# Fitting a helical minibinder to MutT

This site poses a problem of mixed chemistry: hydrophobic side chains lie among charged ones and exposed backbone groups, so a binder must cover the greasy patches without stranding their polar neighbors. The target is a Schleiferiaceae protein annotated as DNA mismatch repair protein MutT. All structures and binding outcomes here come from prediction, not experiment.

Target sequence: MGKRFSIRVYAIIDLDSANHILATREFYKGVEMVKFPGGGMQWGEGIFDALHRELSEELGLELYDAEQFYVYEKPIISVFDPEISVIPIYYRVYPKQSFEIRNNEILQLLPLSVSESSINLLTFENDRQAMLYYLKNFSKK

Starting binder, 81 residues: MRELIEYYLEKFKNENDKEIIEEIIRRLREIVKELEELAEEDPENYDEYYMDAQYAKVVIRSIKMQALERGIFLDDLEDDQ

Computed backbone of the complex, before any changes:
């Protein structure tokens, strides 16, 4: 049995000037999903290395500052692979410069207002709970 | 039950009729309910039932998003969590 864990690292990217954070919209096997940018840690990567790689690949973002703020604590089995247990870890990221879309094939950028009205737009419960935690702890700047 | 969920996802693929899409969603919700009941009744297979139920919920949310993008306004306010 090939049961294994996948560490998935995700970023909340605050678009200060617009009171928005950045999500992505993507398709996989006919399923449309709205998620925070990020992805799975590869063998031999540290968590920060994986975050940097994913944000560079998806958004062209150079990582200047990142702060871990949330780990989803409930069990997750990947909806696409029943042998993978998922552990999502969330980072706040503060870009110093403009970034550009690097992957224009499947991935679309979707700004979400920094409000509870945006939570239900997120496909996965772990992202919704990370957003809720973010709103409660950081959004009153 | 994964195959049945994928059947309804495929049935939705090129569907633009509001009432047919709403029926697809109702059928998927029935599948979720059945899977959740099976998870309670059969602990030996709990993980499989739970995973399929979560997949069905993701599919329902996807169908609702895609319908809206097609300009089809469903009469459904359920959040499918």
């Amino acid at each position: 049995m090939g049961k294994r864990f996948s560490i998935r690292v995700y970023a909340i990217i605050d678009l200060d000037s617009a009171n928005h954070i950045l999500a992505t919209r993507e398709f996989y096997k006919g399923v449309e999903m709205v998620k925070f940018p990020g992805g799975g840690m590869q063998w031999g990567e540290g968590i920060f290395d994986a975050l940097h790689r994913e944000l560079s690949e998806e958004l062209g973002l150079e990582l200047y500052d990142a702060e871990q703020f949330y780990v989803y604590e409930k069990p997750i089995i990947s909806v696409f692979d029943p042998e993978i247990s998922v552990i999502p870890i969330y980072y706040r990221v503060y870009p110093k410069q403009s970034f550009e879309i690097r992957n224009n094939e499947i991935l679309q950028l979707l700004p979400l207002s920094v409000s509870e009205s945006s939570i239900n737009l997120l496909t996965f419960e772990n992202d919704r709970q990370a957003m809720l935690y973010y709103l409660k702890n950081f959004s009153k700047k | 039950m994964r195959e049945l969920i994928e059947y309804y996802l495929e049935k939705f693929k090129n569907e633009n009729d509001k009432e047919i899409i709403e029926e697809i969603i109702r059928r998927l919700r029935e599948i979720v309910k059945e899977l959740e009941e099976l998870a309670e009744e059969d602990p030996e297979n709990y993980d499989e039932y739970y995973m399929d139920a979560q997949y069905a919920k993701v599919v329902i949310r996807s169908i609702k998003m895609q319908a809206l993008e097609r300009g089809i306004f469903l009469d459904d306010l359920e959040d499918d969590q």

The binder engages mainly through helix 3, with help from helix 1 and its tail. Each candidate carries mutations to the working design, the best binder so far.

## 1. Y55V and E69A

Let's begin with Y55, which rests on target V79, and E69, which forms a salt bridge with target R25. Y55V with E69A hurts predicted binding badly, leaving no reliable placement. Lost bulk, lost charge or both could be responsible.

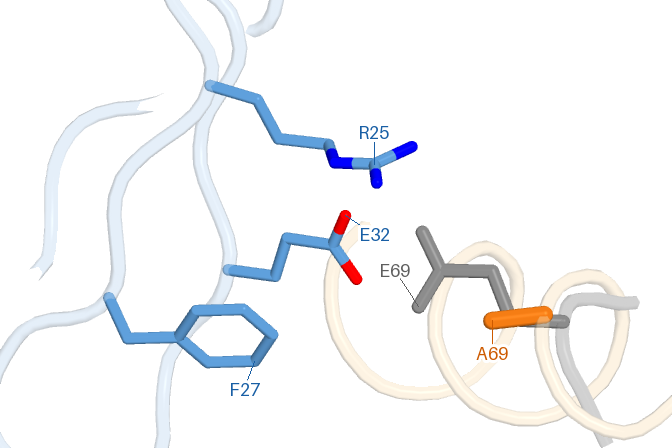
E69A laid onto the earlier pose near target R25, F27 and E32, with the old side chain gray, the new orange and target residues blue. These views use one predicted model apiece and draw its polar contacts as dashes; only those that persist from model to model count as bonds in the text.

## 2. R2L, E6D and L35A

R2 hydrogen-bonds to the backbone of target V79; E6 and L35 make no lasting target contact. If R2L, E6D and L35A are introduced, the predicted verdict is severe impairment, without a dependable pose. Leucine cannot make arginine's hydrogen bond, though L35A might also disturb the fold.

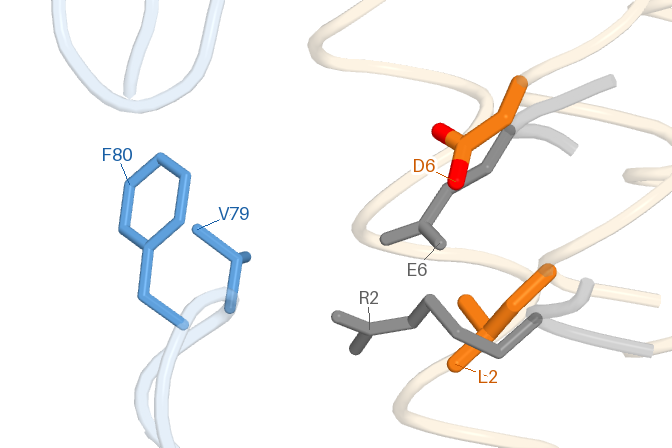
R2L and E6D with target V79 and F80.

## 3. M51V and Q54E

M51 lies against target I77 and P82, while Q54 grazes target V79. Here M51V with Q54E raises predicted binding, and this becomes the working design.

V51 keeps I77, E54 still only grazes V79, and binder D47 now reaches I77, although binder M65 loses target V34. A compact hydrophobe may seat the helix better, but neither mutation is tested alone.

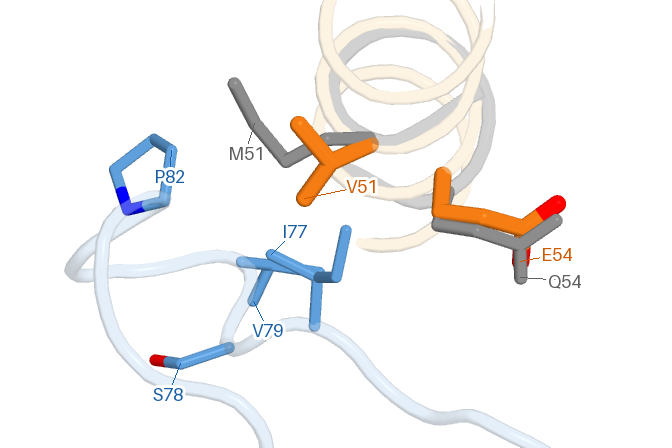
M51V and Q54E with target I77, S78, V79 and P82.

## 4. E54D, V58I and R61Y

E54 brushes target V79, V58 sits on target T123 and F124, and R61 hydrogen-bonds to the target's N120 backbone. Given E54D, V58I and R61Y, we would expect diminished binding.

D54 remains marginal, I58 adds V79, and Y61 bonds to the target's L121 backbone instead. Tyrosine may be an imperfect substitute for arginine.

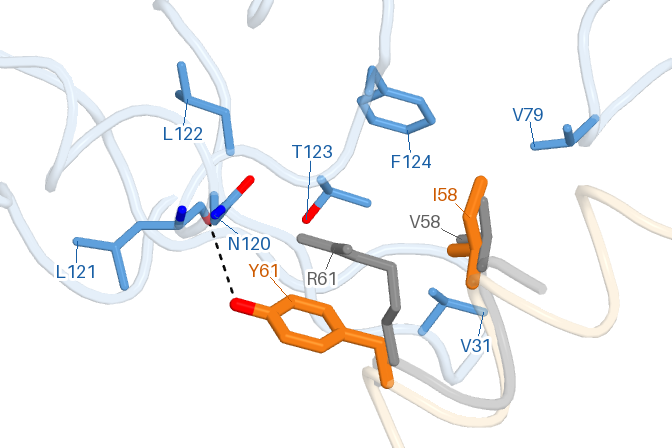
V58I and R61Y with target V31, V79 and N120 through F124.

## 5. E36R and E69R

E36 has no regular partner on the target; E69 pairs with target R25 but lies near target E32. With E36R and E69R, predicted binding persists essentially unchanged, and the working design stays.

R69 now bridges to E32, R36 stays unengaged, and binder Q81 gains target N120 and R128. With both charges nearby, position 69 can apparently choose either partner.

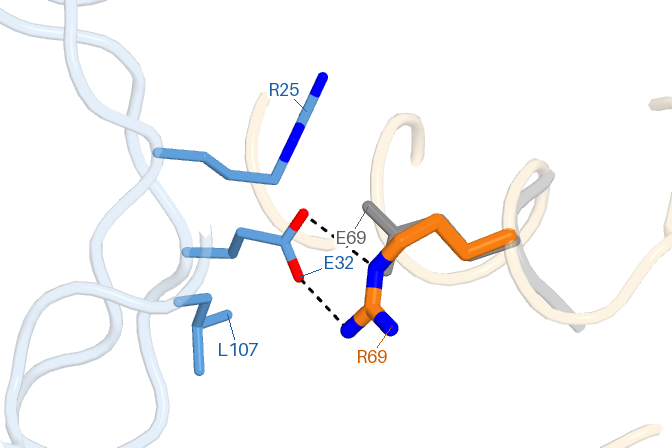
E69R with target R25, E32 and L107.

## 6. R2L, R26E and V51S

Consider R2, which holds the target's V79 backbone and P82, V51, which covers target I77, and R26, which has no stable contact. R2L, R26E and V51S together hurt predicted binding greatly.

L2 disengages, E26 finds no partner, and S51 merely skims the I77 loop. Weakening that loop's grip in two places is the likely cost.

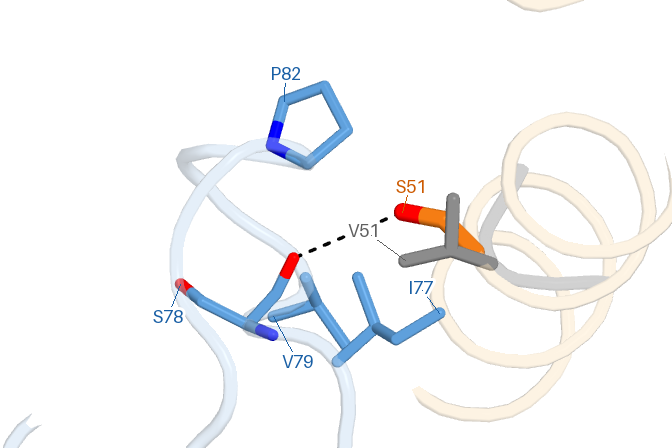
V51S with target I77, S78, V79 and P82.

## 7. R2Y, V58Q and R61N

R2 holds the target's V79 loop, V58 covers target T123 and F124, and R61 bonds to the target's N120 backbone. If R2Y, V58Q and R61N go in, the forecast is major impairment, with no credible docking. Both arginines go and a hydrophobic contact turns polar, so blame cannot be divided.

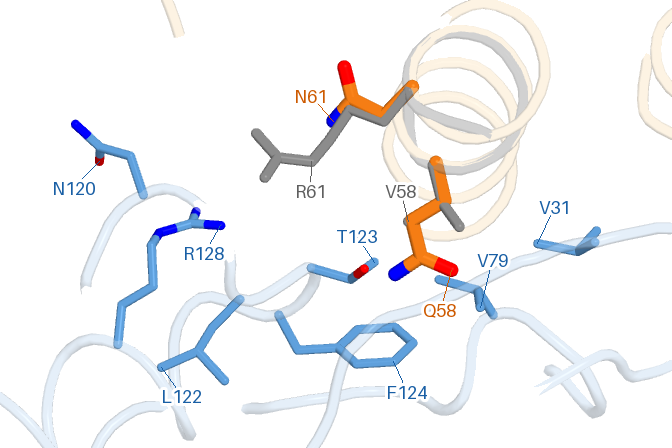
V58Q and R61N laid onto the earlier pose near target V79, N120, T123, F124 and R128.

## 8. E54L and Y55M

E54 hardly reaches target V79, whereas Y55 lies across target V79 and F80. Here E54L with Y55M keeps predicted binding about steady and is not retained.

L54 settles onto V79 and M55 keeps both contacts, suggesting that a ring is dispensable. Binder Q81 gains a bond to target N120 while binder V58 loses target F124, so gains and losses may cancel.

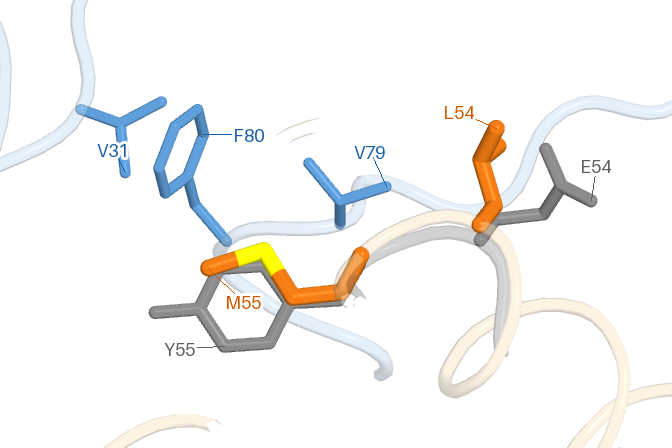
Y55M and E54L with target V31, V79 and F80.

## 9. D47S, E54I and L68A

D47 leans on target I77, E54 skims target V79, and L68 has no consistent contact. Given D47S, E54I and L68A, we would expect improved binding, and all three carry forward.

I54 presses against V79, S47 just brushes I77, and A68 remains unengaged. Binder Q81 gains target N120 and R128. Replacing acids beside a hydrophobic loop plausibly helps, but leucine at 54 brings no net gain in candidate 8, so that contact alone may not explain it.

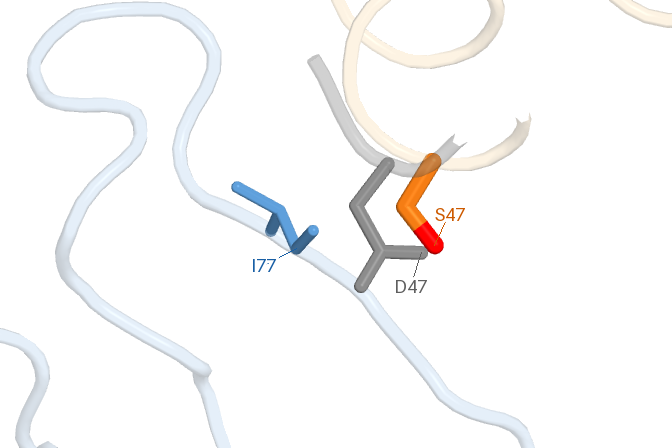
D47S with target I77.

## 10. Q66E and D79K

Q66 hydrogen-bonds to the target's G30 backbone and rests on target E32; binder D79 grazes target N120. With Q66E and D79K, predicted binding deteriorates sharply and the placement becomes uncertain. Glutamate loses the amide donor and puts negative charge beside E32, a likely penalty, though D79K may contribute.

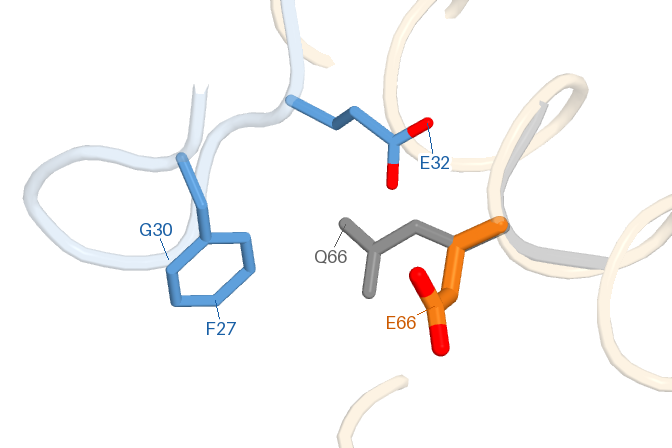
Q66E laid onto the earlier pose near target F27, G30 and E32.

## 11. R2L, S47D and M65F

Now take R2 on the target's V79 backbone and P82, S47 at the edge of target I77, and M65 against target E32 and M33. R2L, S47D and M65F hurt predicted binding severely, and no trustworthy pose emerges. R2L is again suspect, but a rigid ring at 65 may also fit poorly.

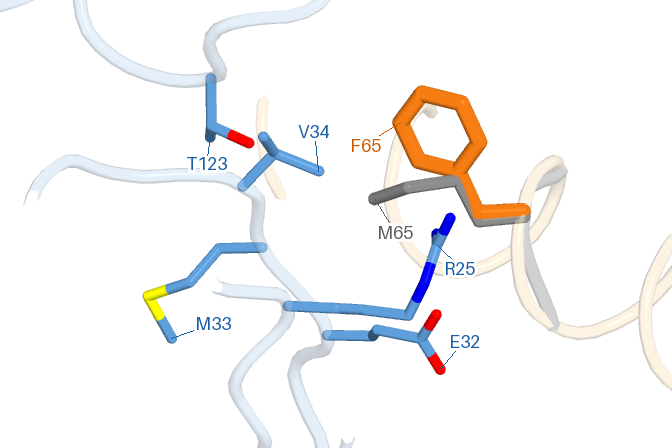
M65F laid onto the earlier pose near target R25, E32, M33, V34 and T123.

## 12. Y55F and M65D

Y55 touches target V79, and M65 lies along target E32 and M33. If Y55F and M65D are introduced, the predicted verdict is impairment.

F55 covers V79 and target F80, but D65 trades packing for a negative charge near E32, the likelier culprit. Binder R61 gains a bond to the target's L121 backbone, while binder Q81 loses its N120 bond and R128 packing.

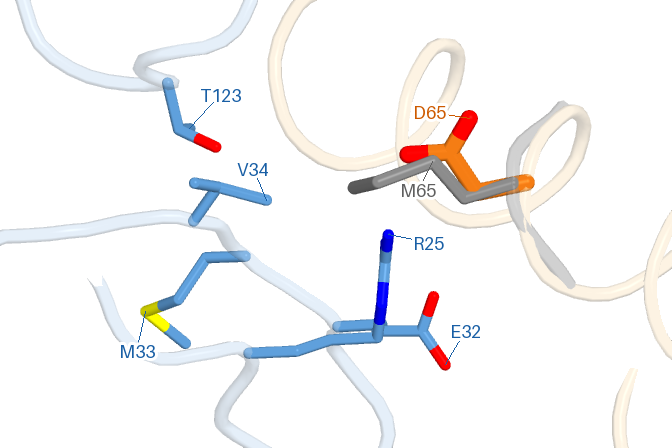
M65D with target R25, E32, M33, V34 and T123.

## 13. R61G and E69D

R61 bonds to the backbone of target N120 and L122, and E69 pairs with target R25. Here R61G with E69D lowers predicted binding steeply.

D69 preserves the salt bridge, whereas G61 makes no lasting contact and binder Q81 loosens from target N120 and R128. That points toward the missing arginine, although glycine may also weaken the helix.

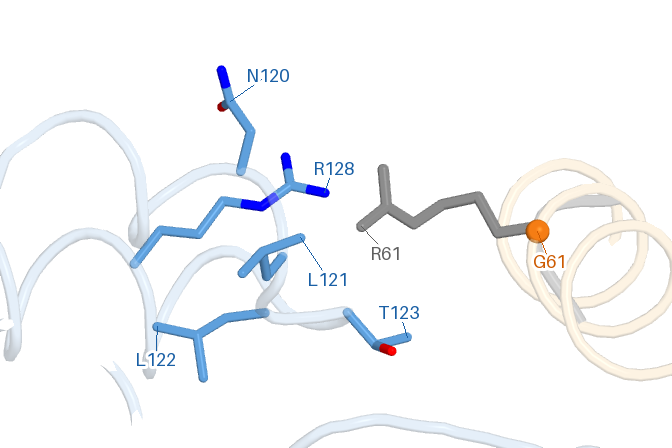
R61G with target N120 through T123 and R128.

## 14. V51S, M65Y and Q66E

V51 covers target I77 and V79, M65 meets target E32 and M33, and Q66 bonds to the target's G30 backbone. Given V51S, M65Y and Q66E, we would expect greatly diminished binding, with no convincing pose. Serine offers little hydrophobic surface, tyrosine may crowd the strand, and glutamate may repel E32.

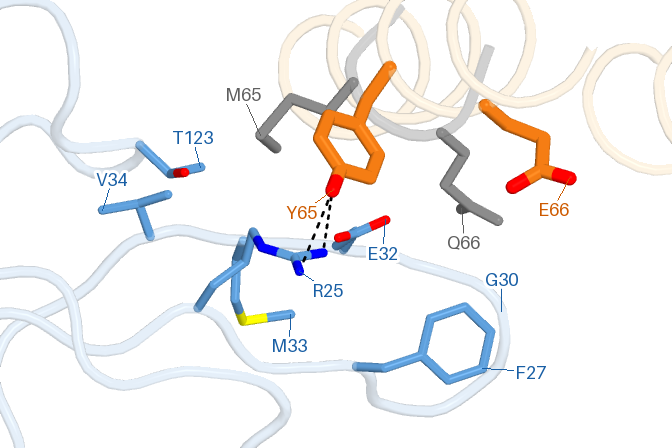
M65Y and Q66E laid onto the earlier pose near target F27, G30, E32 and M33.

## 15. I54Y and R61T

I54 rests on target V79, while R61 grips the backbone of target N120 and L122. With I54Y and R61T, predicted binding deteriorates drastically.

Y54 keeps V79 and adds target F124 and a bond to the target's E125 backbone. However, T61 falls out of contact, binder V51 loses V79, and binder Q81 loses its N120 bond. Tyrosine's extra contacts apparently cannot compensate.

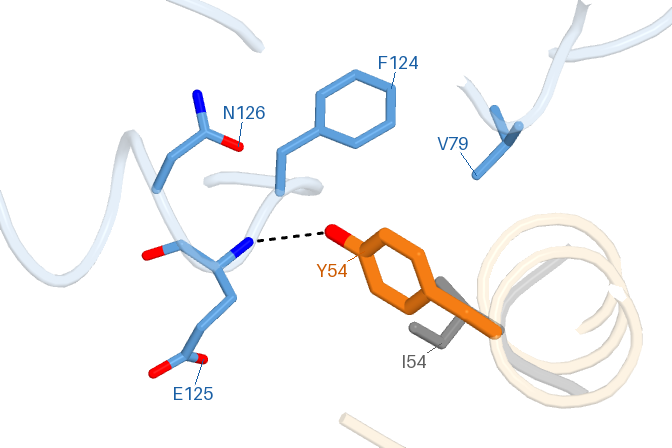
I54Y with target V79, F124, E125 and N126.

## 16. R61M and E69L

Let's turn to R61, on the target's N120 and L122 backbone, and E69, paired with target R25. R61M with E69L hurts predicted binding badly, leaving the pose unresolved. Both replacements offer hydrophobic bulk where polar groups are probably needed.

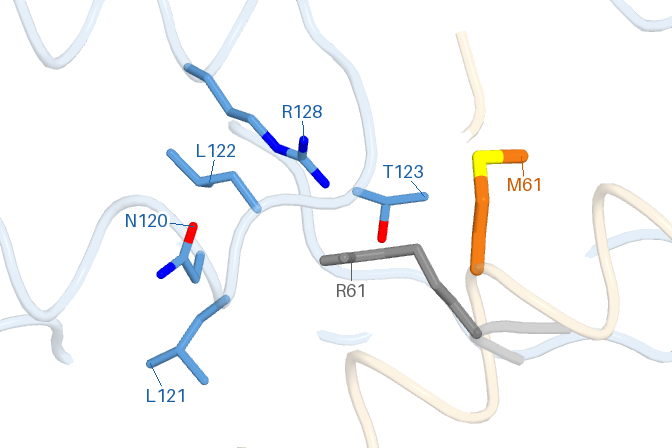
R61M with target N120 through T123 and R128.

## 17. Y55Q and Q81W

Y55 lies on target V79, and Q81 hydrogen-bonds to target N120 and R128. If Y55Q and Q81W are introduced, the predicted verdict is severe impairment.

The binder adopts a different pose, with Q55 against target S98 and F99 and W81 unengaged. Losing both original contacts may leave too little to favor the old site.

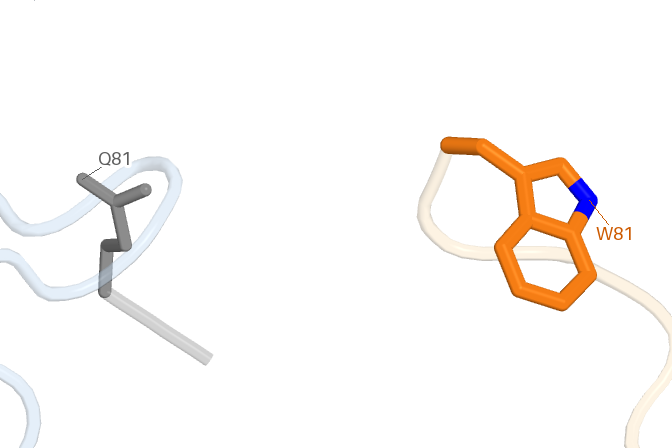
Q81W, with the old binder laid onto the new pose and no target residue close enough to draw.

## What this target wants

The best design is candidate 9, carrying D47S, M51V, Q54I and L68A relative to the start. Its predicted binding is far better, and its interface is modelled with confidence.

Final binder: MRELIEYYLEKFKNENDKEIIEEIIRRLREIVKELEELAEEDPENYSEYYVDAIYAKVVIRSIKMQAAERGIFLDDLEDDQ

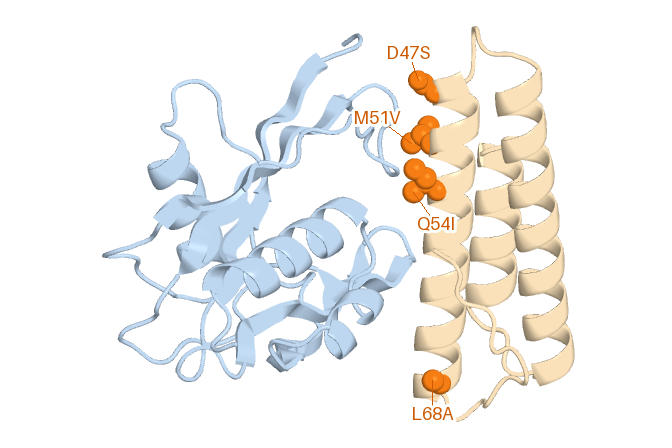
The final complex, with the target pale blue, the binder pale orange and side chains differing from the start as orange spheres.

Because mutations come in groups, each preference is an inference. The predictions favor compact hydrophobes at binder positions 51 and 54, against the target's I77 and V79, and a larger one at 55, where methionine appears tolerable in place of tyrosine. V58 covers target T123 and F124, and flexible M65 lies along target E32 and M33.

Around that packing, they favor arginines at 2 and 61 that hydrogen-bond to target backbone; every candidate replacing either fares worse, even though R61 sits near the target's positive R128. Binder Q66 bonds to the target's G30 backbone and Q81 to target N120 and R128, while the unvaried L9 and S62 meet the target's G30 to E32 stretch. Position 69 appears to want a charge, pairing with either target R25 or E32.

The predictions argue against serine at 51, valine or glutamine at 55, rings at 65, acids at 65 or 66 beside target E32, and nonpolar residues at 69.